User: The target is the mono-oxygenase ydhR from Alphaproteobacteria.

Target sequence: MIIALVQIPRSPKPPAEAAIKGGLASAPIYREVKGLISKHYLNGEAGGGGVYMFDTAENAQAWFNDEWPAWMESRFGTRPTLTIYDCHVVVDNVAGEVRVDGEPAELPA

Starting minibinder: MSKRERDFEEVLEEVKRILREKGEEVPEEEIKEFVEFFIDMKFRGQIRKAKPEVVVEVLLAIREGGLKLSDLH

This is the structural model for those sequences.
Amino acid sequence: MIIALVQIPRSPKPPAEAAIKGGLASAPIYREVKGLISKHYLNGEAGGGGVYMFDTAENAQAWFNDEWPAWMESRFGTRPTLTIYDCHVVVDNVAGEVRVDGEPAELPA
Amino acid sequence: MSKRERDFEEVLEEVKRILREKGEEVPEEEIKEFVEFFIDMKFRGQIRKAKPEVVVEVLLAIREGGLKLSDLH
């Protein structure tokens, strides 16, 4: 599993209502992204962004290719930070499980 | 007329139609900016289709909320 952390400088922080409307309006895009397991939209004082979980590095790279940060800068005047992480262990208390590379795992005794 | 230009014009026409049906007054240059963004995403390989209904909802959310299109990334 892969985490792509996107951080986008901007100020001021939009109110929650605006962030929710924008997230819901754009959600249909992310529902169709190949290999995207989840996206958490971020709304903070330091800026916006997203936490993306992809099934593979290939699918993460297909969306966040090497040109993507420069494209965002040329398009919007702001260059995002993109940081890629391997994500091997997930604790999911809503599903009630721990996963290793996407598969349920037993905790050690 | 290139494939990109045909796709742009098709999506632009449909977005304008949907906005008229919603009673929304949006300057044409602003509509073109949003359509161009989605067309660019398609031709960069990020999305398969620039869906007019999604373009409209994103545009209206940005205008209403004081967001920037970049905030949705």
């Amino acid at each position: 599993m892969i985490i792509a952390l996107v951080q986008i400088p901007r100020s001021p922080k939009p109110p929650a209502e605006a962030a929710i409307k924008g997230g819901l309006a754009s959600a249909p895009i992310y529902r169709e992204v190949k290999g995207l397991i989840s996206k958490h939209y971020l709304n903070g004082e330091a800026g916006g962004g997203g936490v993306y979980m992809f099934d593979t590095a290939e699918n993460a790279q297909a969306w966040f290719n090497d040109e993507w940060p420069a494209w965002m800068e040329s398009r919007f005047g702001t260059r995002p930070t993109l940081t890629i992480y391997d994500c091997h262990v997930v604790v999911d208390n809503v599903a009630g499980e721990v996963r290793v590379d996407g598969e349920p795992a037993e905790l050690p005794a | 007329m290139s494939k990109r230009e045909r796709d742009f014009e098709e999506v632009l026409e449909e977005v304008k139609r949907i906005l008229r049906e919603k009673g929304e007054e949006v300057p044409e240059e602003e509509i073109k900016e949003f359509v161009e963004f989605f067309i660019d995403m398609k031709f960069r390989g990020q999305i398969r289709k620039a869906k007019p209904e999604v373009v409209v909802e994103v545009l209206l959310a940005i205008r209403e909320g004081g967001l920037k299109l970049s905030d949705l990334h």

Reply: All structures and outcomes here are computed predictions, with no experimental test behind them.

User: How would you describe the impact of the binder replacements Val58→Glu and Leu67→Glu on binding?

Reply: Strongly negative, by prediction. Val58, in helix 3, rests against target Ala25 and Ser26, while the loop residue Leu67 meets target Pro14 and Ala18. With both glutamates, no reliable binding arrangement emerges. Charge probably suits these largely nonpolar contacts poorly, though neither replacement can be blamed alone. The starting design remains the current lead.

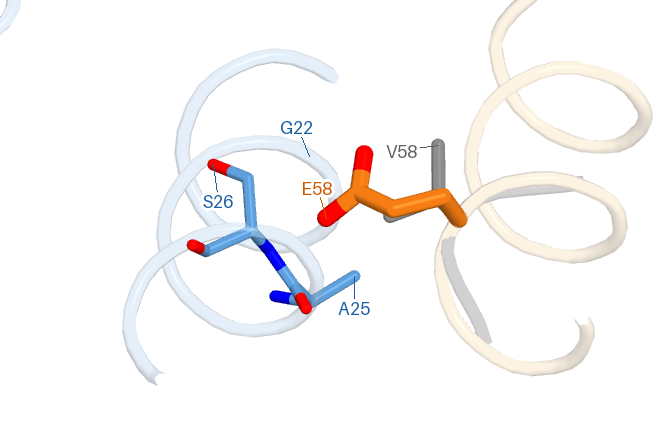
Val58→Glu overlaid on the earlier pose near target Gly22, Ala25 and Ser26, with the old side chain gray, the new one orange and target residues blue. These views use one predicted model apiece and draw its polar contacts as dashes; only those that persist from model to model count as bonds in the text.

User: Could Phe37→Leu with Glu57→Arg weaken the interaction with the target?

Reply: Yes, the pair is predicted to weaken it. Phe37, in helix 2, lies against target Trp71, Arg75 and Phe76, and Glu57, in helix 3, grazes target Ala25. The variant cannot be placed with confidence, so there are no new contacts to show which replacement matters.

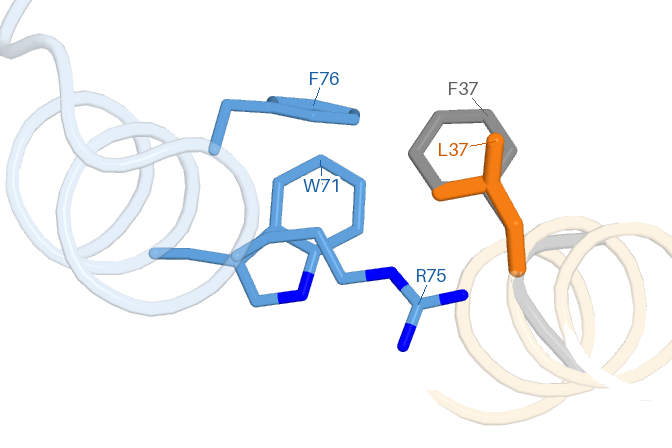
Phe37→Leu overlaid on the earlier pose, with target Trp71, Arg75 and Phe76.

User: Relative to the current lead, is the Asp71→Ser variant a tighter or a looser binder?

Reply: Neither; predicted affinity is about the same. This loop residue gives up a salt bridge with target Arg10 for a faint contact with target Phe76. New contacts from binder Met41, Val54 and Glu57 to target Ile29, Glu32 and Pro28, respectively, may compensate. The replacement is not kept.

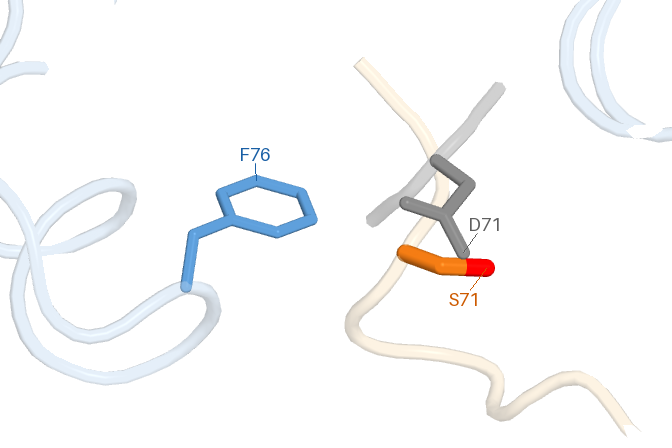
Asp71→Ser near target Phe76, with the old binder overlaid on the new pose.

User: How would you describe the impact of Phe37→Leu alone?

Reply: Negative, the predictions suggest. Without the ring that meets target Trp71, Arg75 and Phe76, the binder has no dependable placement. The design as it stands may rely on that broad aromatic contact, and the current lead is unchanged.

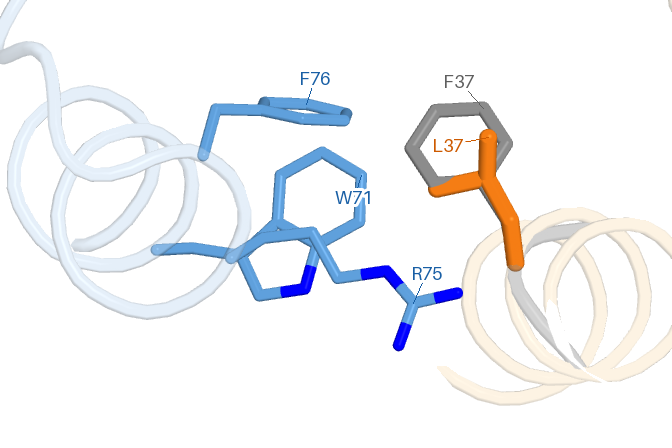
Phe37→Leu superimposed on the earlier pose beside target Trp71, Arg75 and Phe76.

User: Could Asp40→Trp with Val58→Ser weaken the interaction?

Reply: Yes, the modelled weakening is large. Asp40, in helix 2, leans on target Trp71, and Val58 on target Ala25 and Ser26; the variant's position is uncertain. Tryptophan might crowd its site, and serine offers less nonpolar surface than valine, but their effects cannot be separated. Neither is kept.

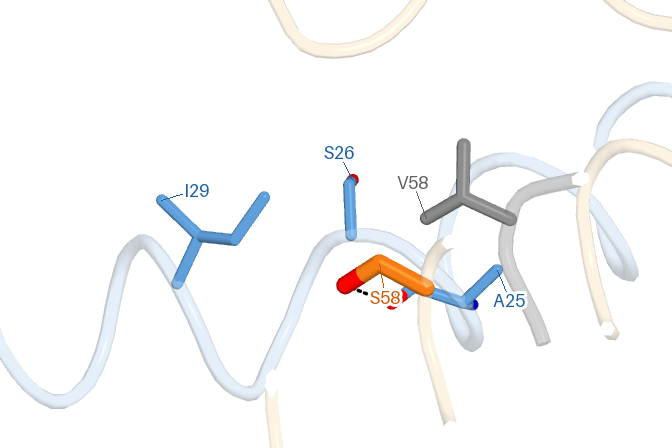
Val58→Ser with target Ala25, Ser26 and Ile29.

User: Is the variant with Ile47→Leu and Ala61→Leu tighter or looser than the current lead?

Reply: Tighter, as computed. At loop position 47, packing against target Trp63 gives way to light contacts with target Ile29, Glu32, Val33 and Trp63. In helix 3, Ala61 only skims target Lys21, Gly22 and Ala25, whereas Leu61 settles against Ala25 and Pro28. Binder Met41, Val54 and Glu57 also gain contacts with target Ile29, Glu32 and Pro28, respectively. Fuller coverage of this target helix may explain the gain, which belongs to the pair. This variant becomes the current lead.

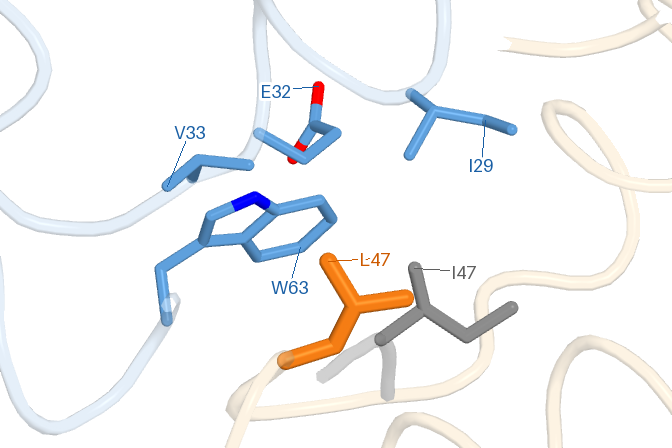
Ile47→Leu with target Ile29, Glu32, Val33 and Trp63.

User: How would you describe the impact of Arg48→Glu?

Reply: Positive, according to the predictions. The loop arginine lies against target Lys34, which glutamate scarcely reaches. Since contact decreases, the benefit plausibly comes from removing repulsion between positive charges. Glu48 joins the current lead.

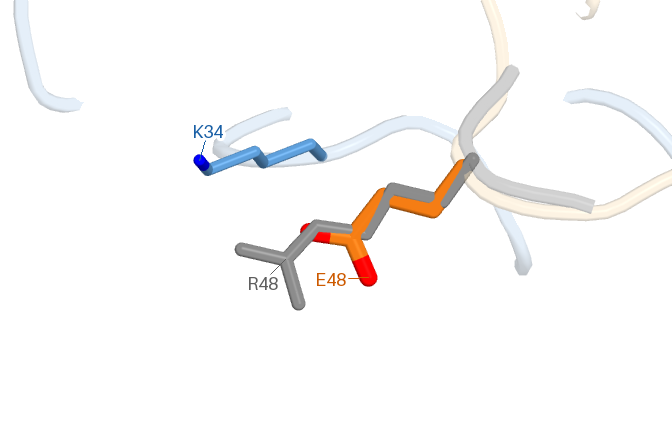
Arg48→Glu beside target Lys34.

User: Could Phe37→Leu weaken the interaction in this background?

Reply: Unlikely; here it is predicted to strengthen it. Phe37 contacts target Trp71 and Arg75, and leucine keeps only Arg75, but binder Glu36 and Asp40 both gain salt bridges to that arginine. The smaller side chain may let these charges pair up. The same replacement hurts the starting design, so its value appears to depend on the changes since made at positions 47, 48 and 61. Leu37 is carried forward.

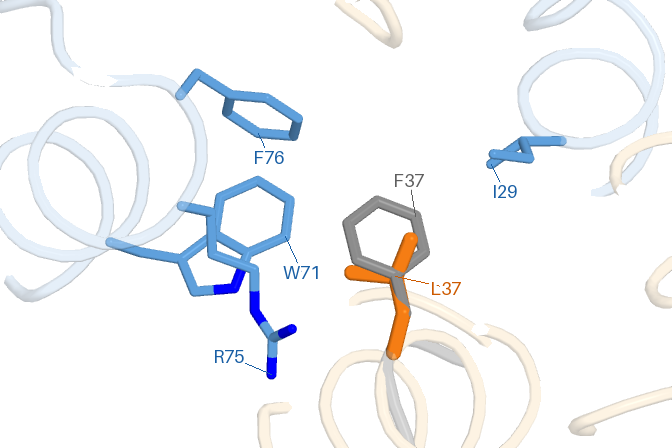
Phe37→Leu with target Ile29, Trp71, Arg75 and Phe76.

User: Relative to the current lead, is the Gly65→Asp variant tighter or looser?

Reply: Much looser, by prediction. Gly65, in helix 3, just brushes target Lys21. Aspartate makes fuller contact there, and the backbone of binder Leu69 gains a hydrogen bond to target Arg75. However, helix 2 loses the Glu36 salt bridge and Leu37 packing with target Arg75, plus the Asp40 hydrogen bond to target Trp71. Glycine may permit a backbone shape that the wider interface needs, and it stays.

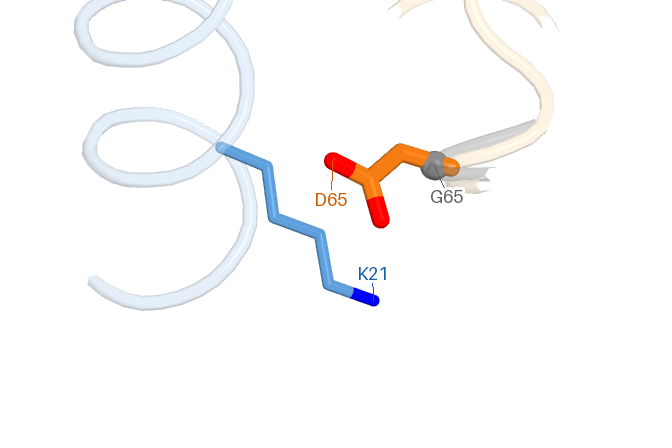
Gly65→Asp beside target Lys21.

User: What impact do Phe38→Glu and Leu67→Ile together have on binding?

Reply: A strongly negative one is expected. Phe38, in helix 2, covers target Ile29, and Leu67 now lies along target Lys21. The variant has no trustworthy bound arrangement and is set aside. Glutamate seems a poor partner for isoleucine, but this pair does not isolate its effect.

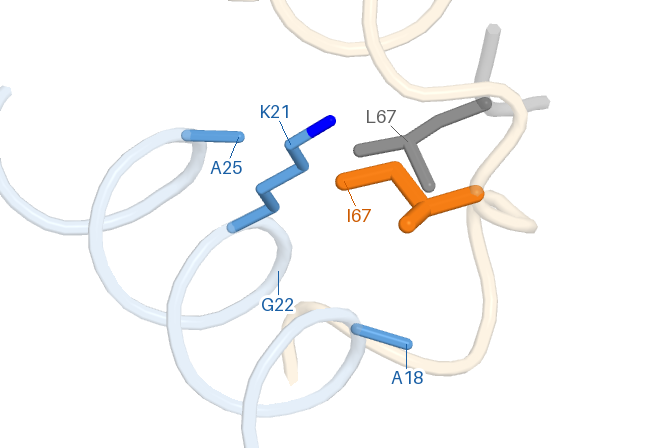
Leu67→Ile with target Ala18, Lys21, Gly22 and Ala25.

User: Could Arg44→His weaken the interaction?

Reply: Yes, the predicted loss is large. Arg44, in helix 2, forms a salt bridge with target Glu67, rests on target Trp71 and hydrogen-bonds through its backbone to target Asn65. Histidine manages only a hydrogen bond to Glu67. Binder Glu36 and Leu37 also lose target Arg75, and Asp40 its hydrogen bond to target Trp71. Arginine's reach and charge probably both matter, and it is retained.

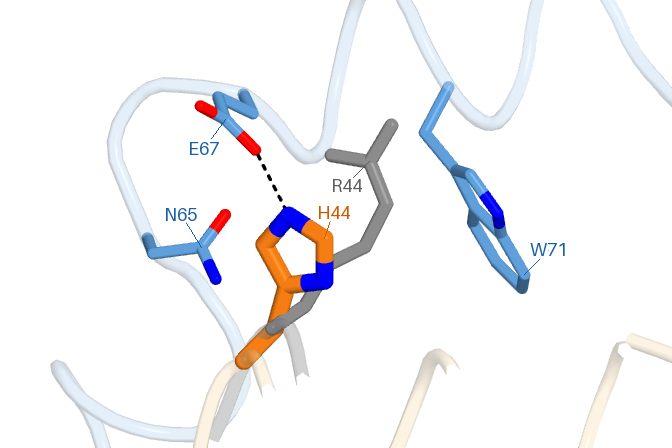
Arg44→His with target Asn65, Glu67 and Trp71.

User: Does Leu47→His give a tighter or a looser binder than the current lead?

Reply: A far looser one, as modelled. Histidine keeps leucine's contacts with target Glu32 and Val33, and adds packing against target Ile29 and a hydrogen bond to its backbone. Binder Gln46 gains hydrogen bonds to the target backbone at Lys34 and Ala62. Yet the same helix 2 links from Glu36, Leu37 and Asp40 disappear, suggesting that the polar ring shifts how the binder sits. Leu47 stays.

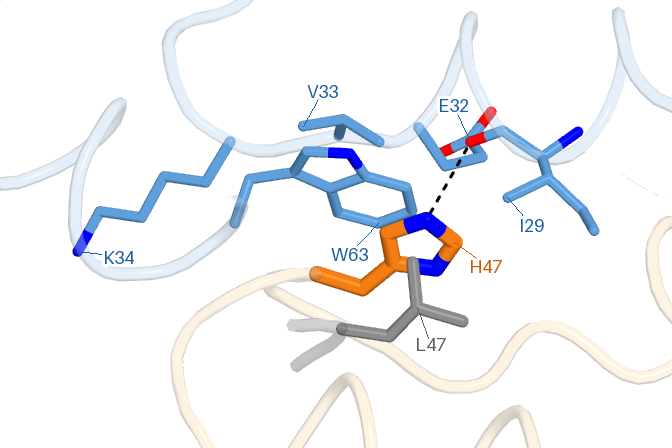
Leu47→His with target Ile29, Glu32, Val33, Lys34 and Trp63.

User: How would you describe the impact of Glu57→Leu?

Reply: Strongly negative, in the predictions. Both side chains sit against target Pro28, and the salt bridge from binder Glu36 to target Arg75 is lost. The local contacts do not explain so large a drop. Glu57 is retained.

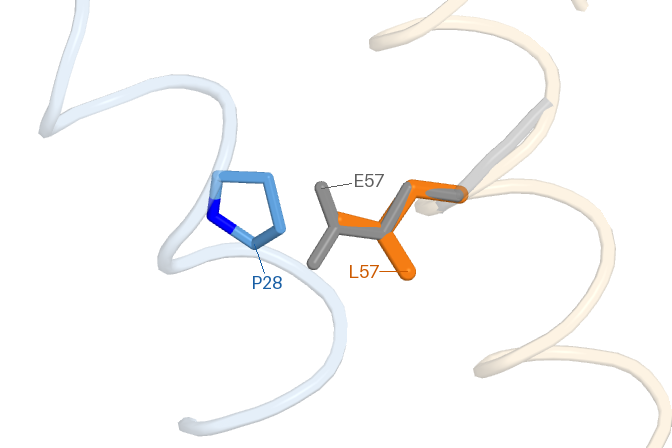
Glu57→Leu beside target Pro28.

User: Could Leu67→Ile alone weaken the interaction?

Reply: Yes, it is expected to weaken it greatly. Leucine lies along target Lys21, while the isoleucine variant finds no convincing placement. The two are equal in size, so branching close to the backbone may be the difficulty. Leu67 stays, and the earlier pairing with Phe38→Glu therefore says little about position 38.

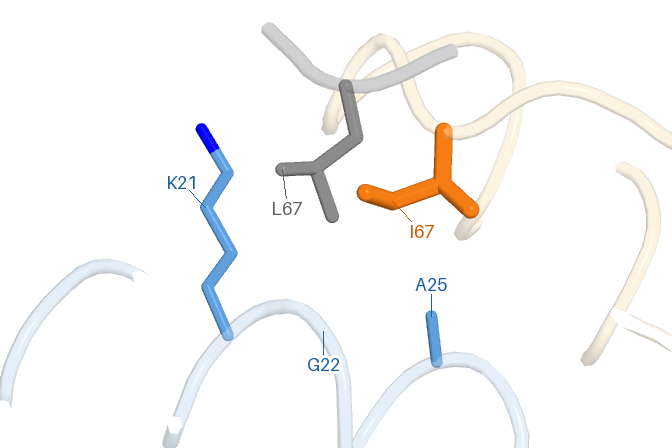
Leu67→Ile with target Lys21, Gly22 and Ala25.

User: Relative to the current lead, is the Val58→Ala variant tighter or looser?

Reply: Much looser, as computed. Valine now fits against target Pro28 and Ile29, whereas alanine only grazes them and Ala25. Binder Gln46 gains hydrogen bonds to target Lys34 and Ala62, but the helix 2 links from Glu36, Leu37 and Asp40 again break. Valine's nonpolar bulk probably helps seat the binder, and it is kept.

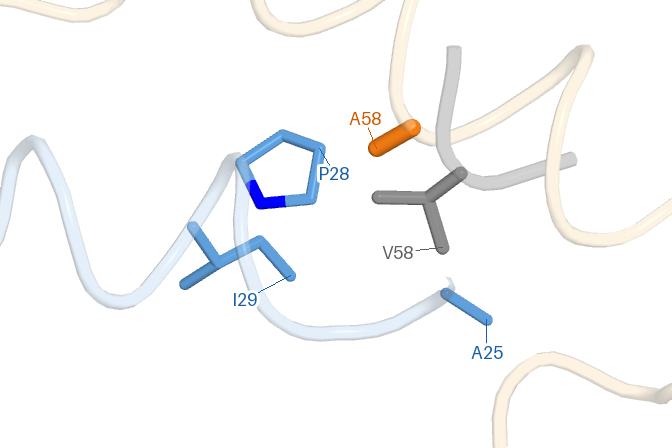
Val58→Ala with target Ala25, Pro28 and Ile29.

User: How would you describe the impact of Phe38→Tyr with His73→Leu?

Reply: Very negative, by prediction. Phe38 meets target Ile29, while the terminal His73 touches target Ile8 and hydrogen-bonds through its backbone to target Tyr30 and Lys39. The variant's binding geometry is unresolved, so the added hydroxyl, the lost histidine ring or both could be responsible. Neither replacement is adopted.

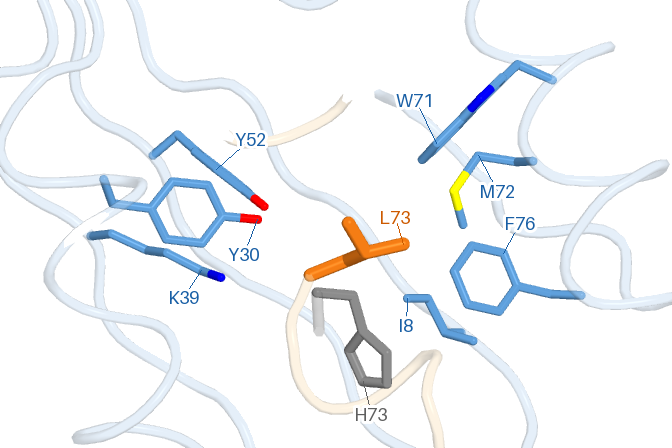
His73→Leu with target residues including Ile8, Tyr30, Lys39 and Tyr52.

User: Could Glu48→Pro weaken the interaction?

Reply: Unlikely; predicted binding stays similar. Glutamate brushes target Lys34, and proline brushes both Lys34 and Glu32. This fits the idea that avoiding a positive charge here matters more than supplying a negative one. The current lead keeps Glu48.

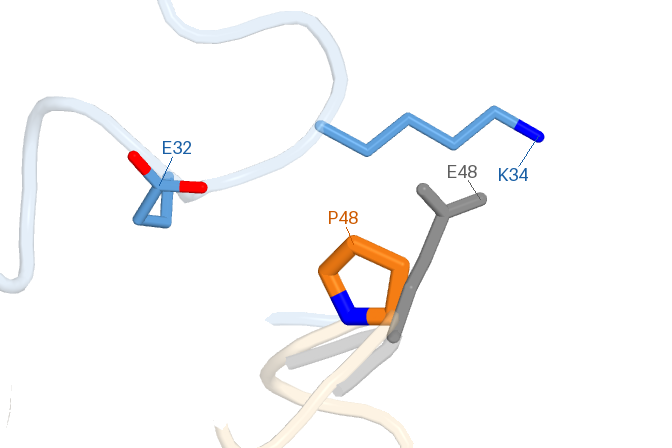
Glu48→Pro with target Glu32 and Lys34.

User: Is the Leu67→Lys variant tighter or looser than the current lead?

Reply: Far looser, the predictions indicate. Leucine's contact with target Lys21 goes, and lysine finds no stable partner. Binder Gln46 gains contacts with target Lys34 and Ala62, while the helix 2 links from Glu36, Leu37 and Asp40 are lost. Charge repulsion may contribute, but isoleucine also fares badly, which points to a need for leucine's shape. Leu67 stays.

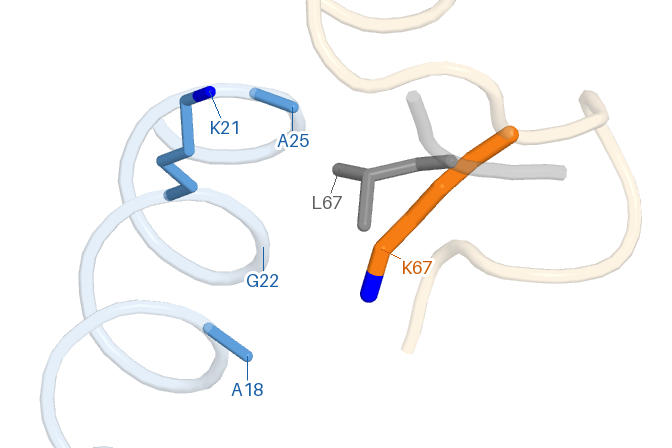
Leu67→Lys with target Ala18, Lys21, Gly22 and Ala25.

User: Which design ranks best overall?

Reply: The one combining Phe37→Leu, Ile47→Leu, Arg48→Glu and Ala61→Leu. It is predicted to bind far better than the start, with a confidently modelled interface.

Its sequence: MSKRERDFEEVLEEVKRILREKGEEVPEEEIKEFVELFIDMKFRGQLEKAKPEVVVEVLLLIREGGLKLSDLH

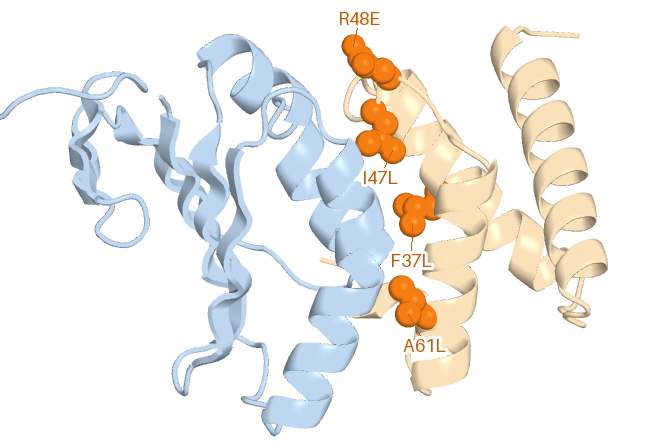
The whole final complex, with the target pale blue, the binder pale orange and side chains that differ from the start as orange spheres.

User: What does this target want from a binder?

Reply: The predictions favor nonpolar coverage of the target helix bearing Ala25, Pro28 and Ile29, supplied by binder Phe38, Met41, Val54, Val58 and Leu61. On either side, they favor leucine at binder position 47, against target Glu32 and Val33, and at position 67, against target Lys21.

At the target helix bearing Glu67, Trp71 and Arg75, they favor complementary charges: the long binder Arg44 for Glu67, and acidic binder Glu36 and Asp40 for Arg75. Leucine at binder position 37 helps only in the background that already carries the other retained replacements.

They argue against a positive charge at binder position 48, shrinking Val58, histidine at 44 or 47, leucine at 57, aspartate in place of Gly65, and even a conservative change at Leu67. Extra local contacts do not pay in variants that give up the helix 2 links to target Trp71 and Arg75.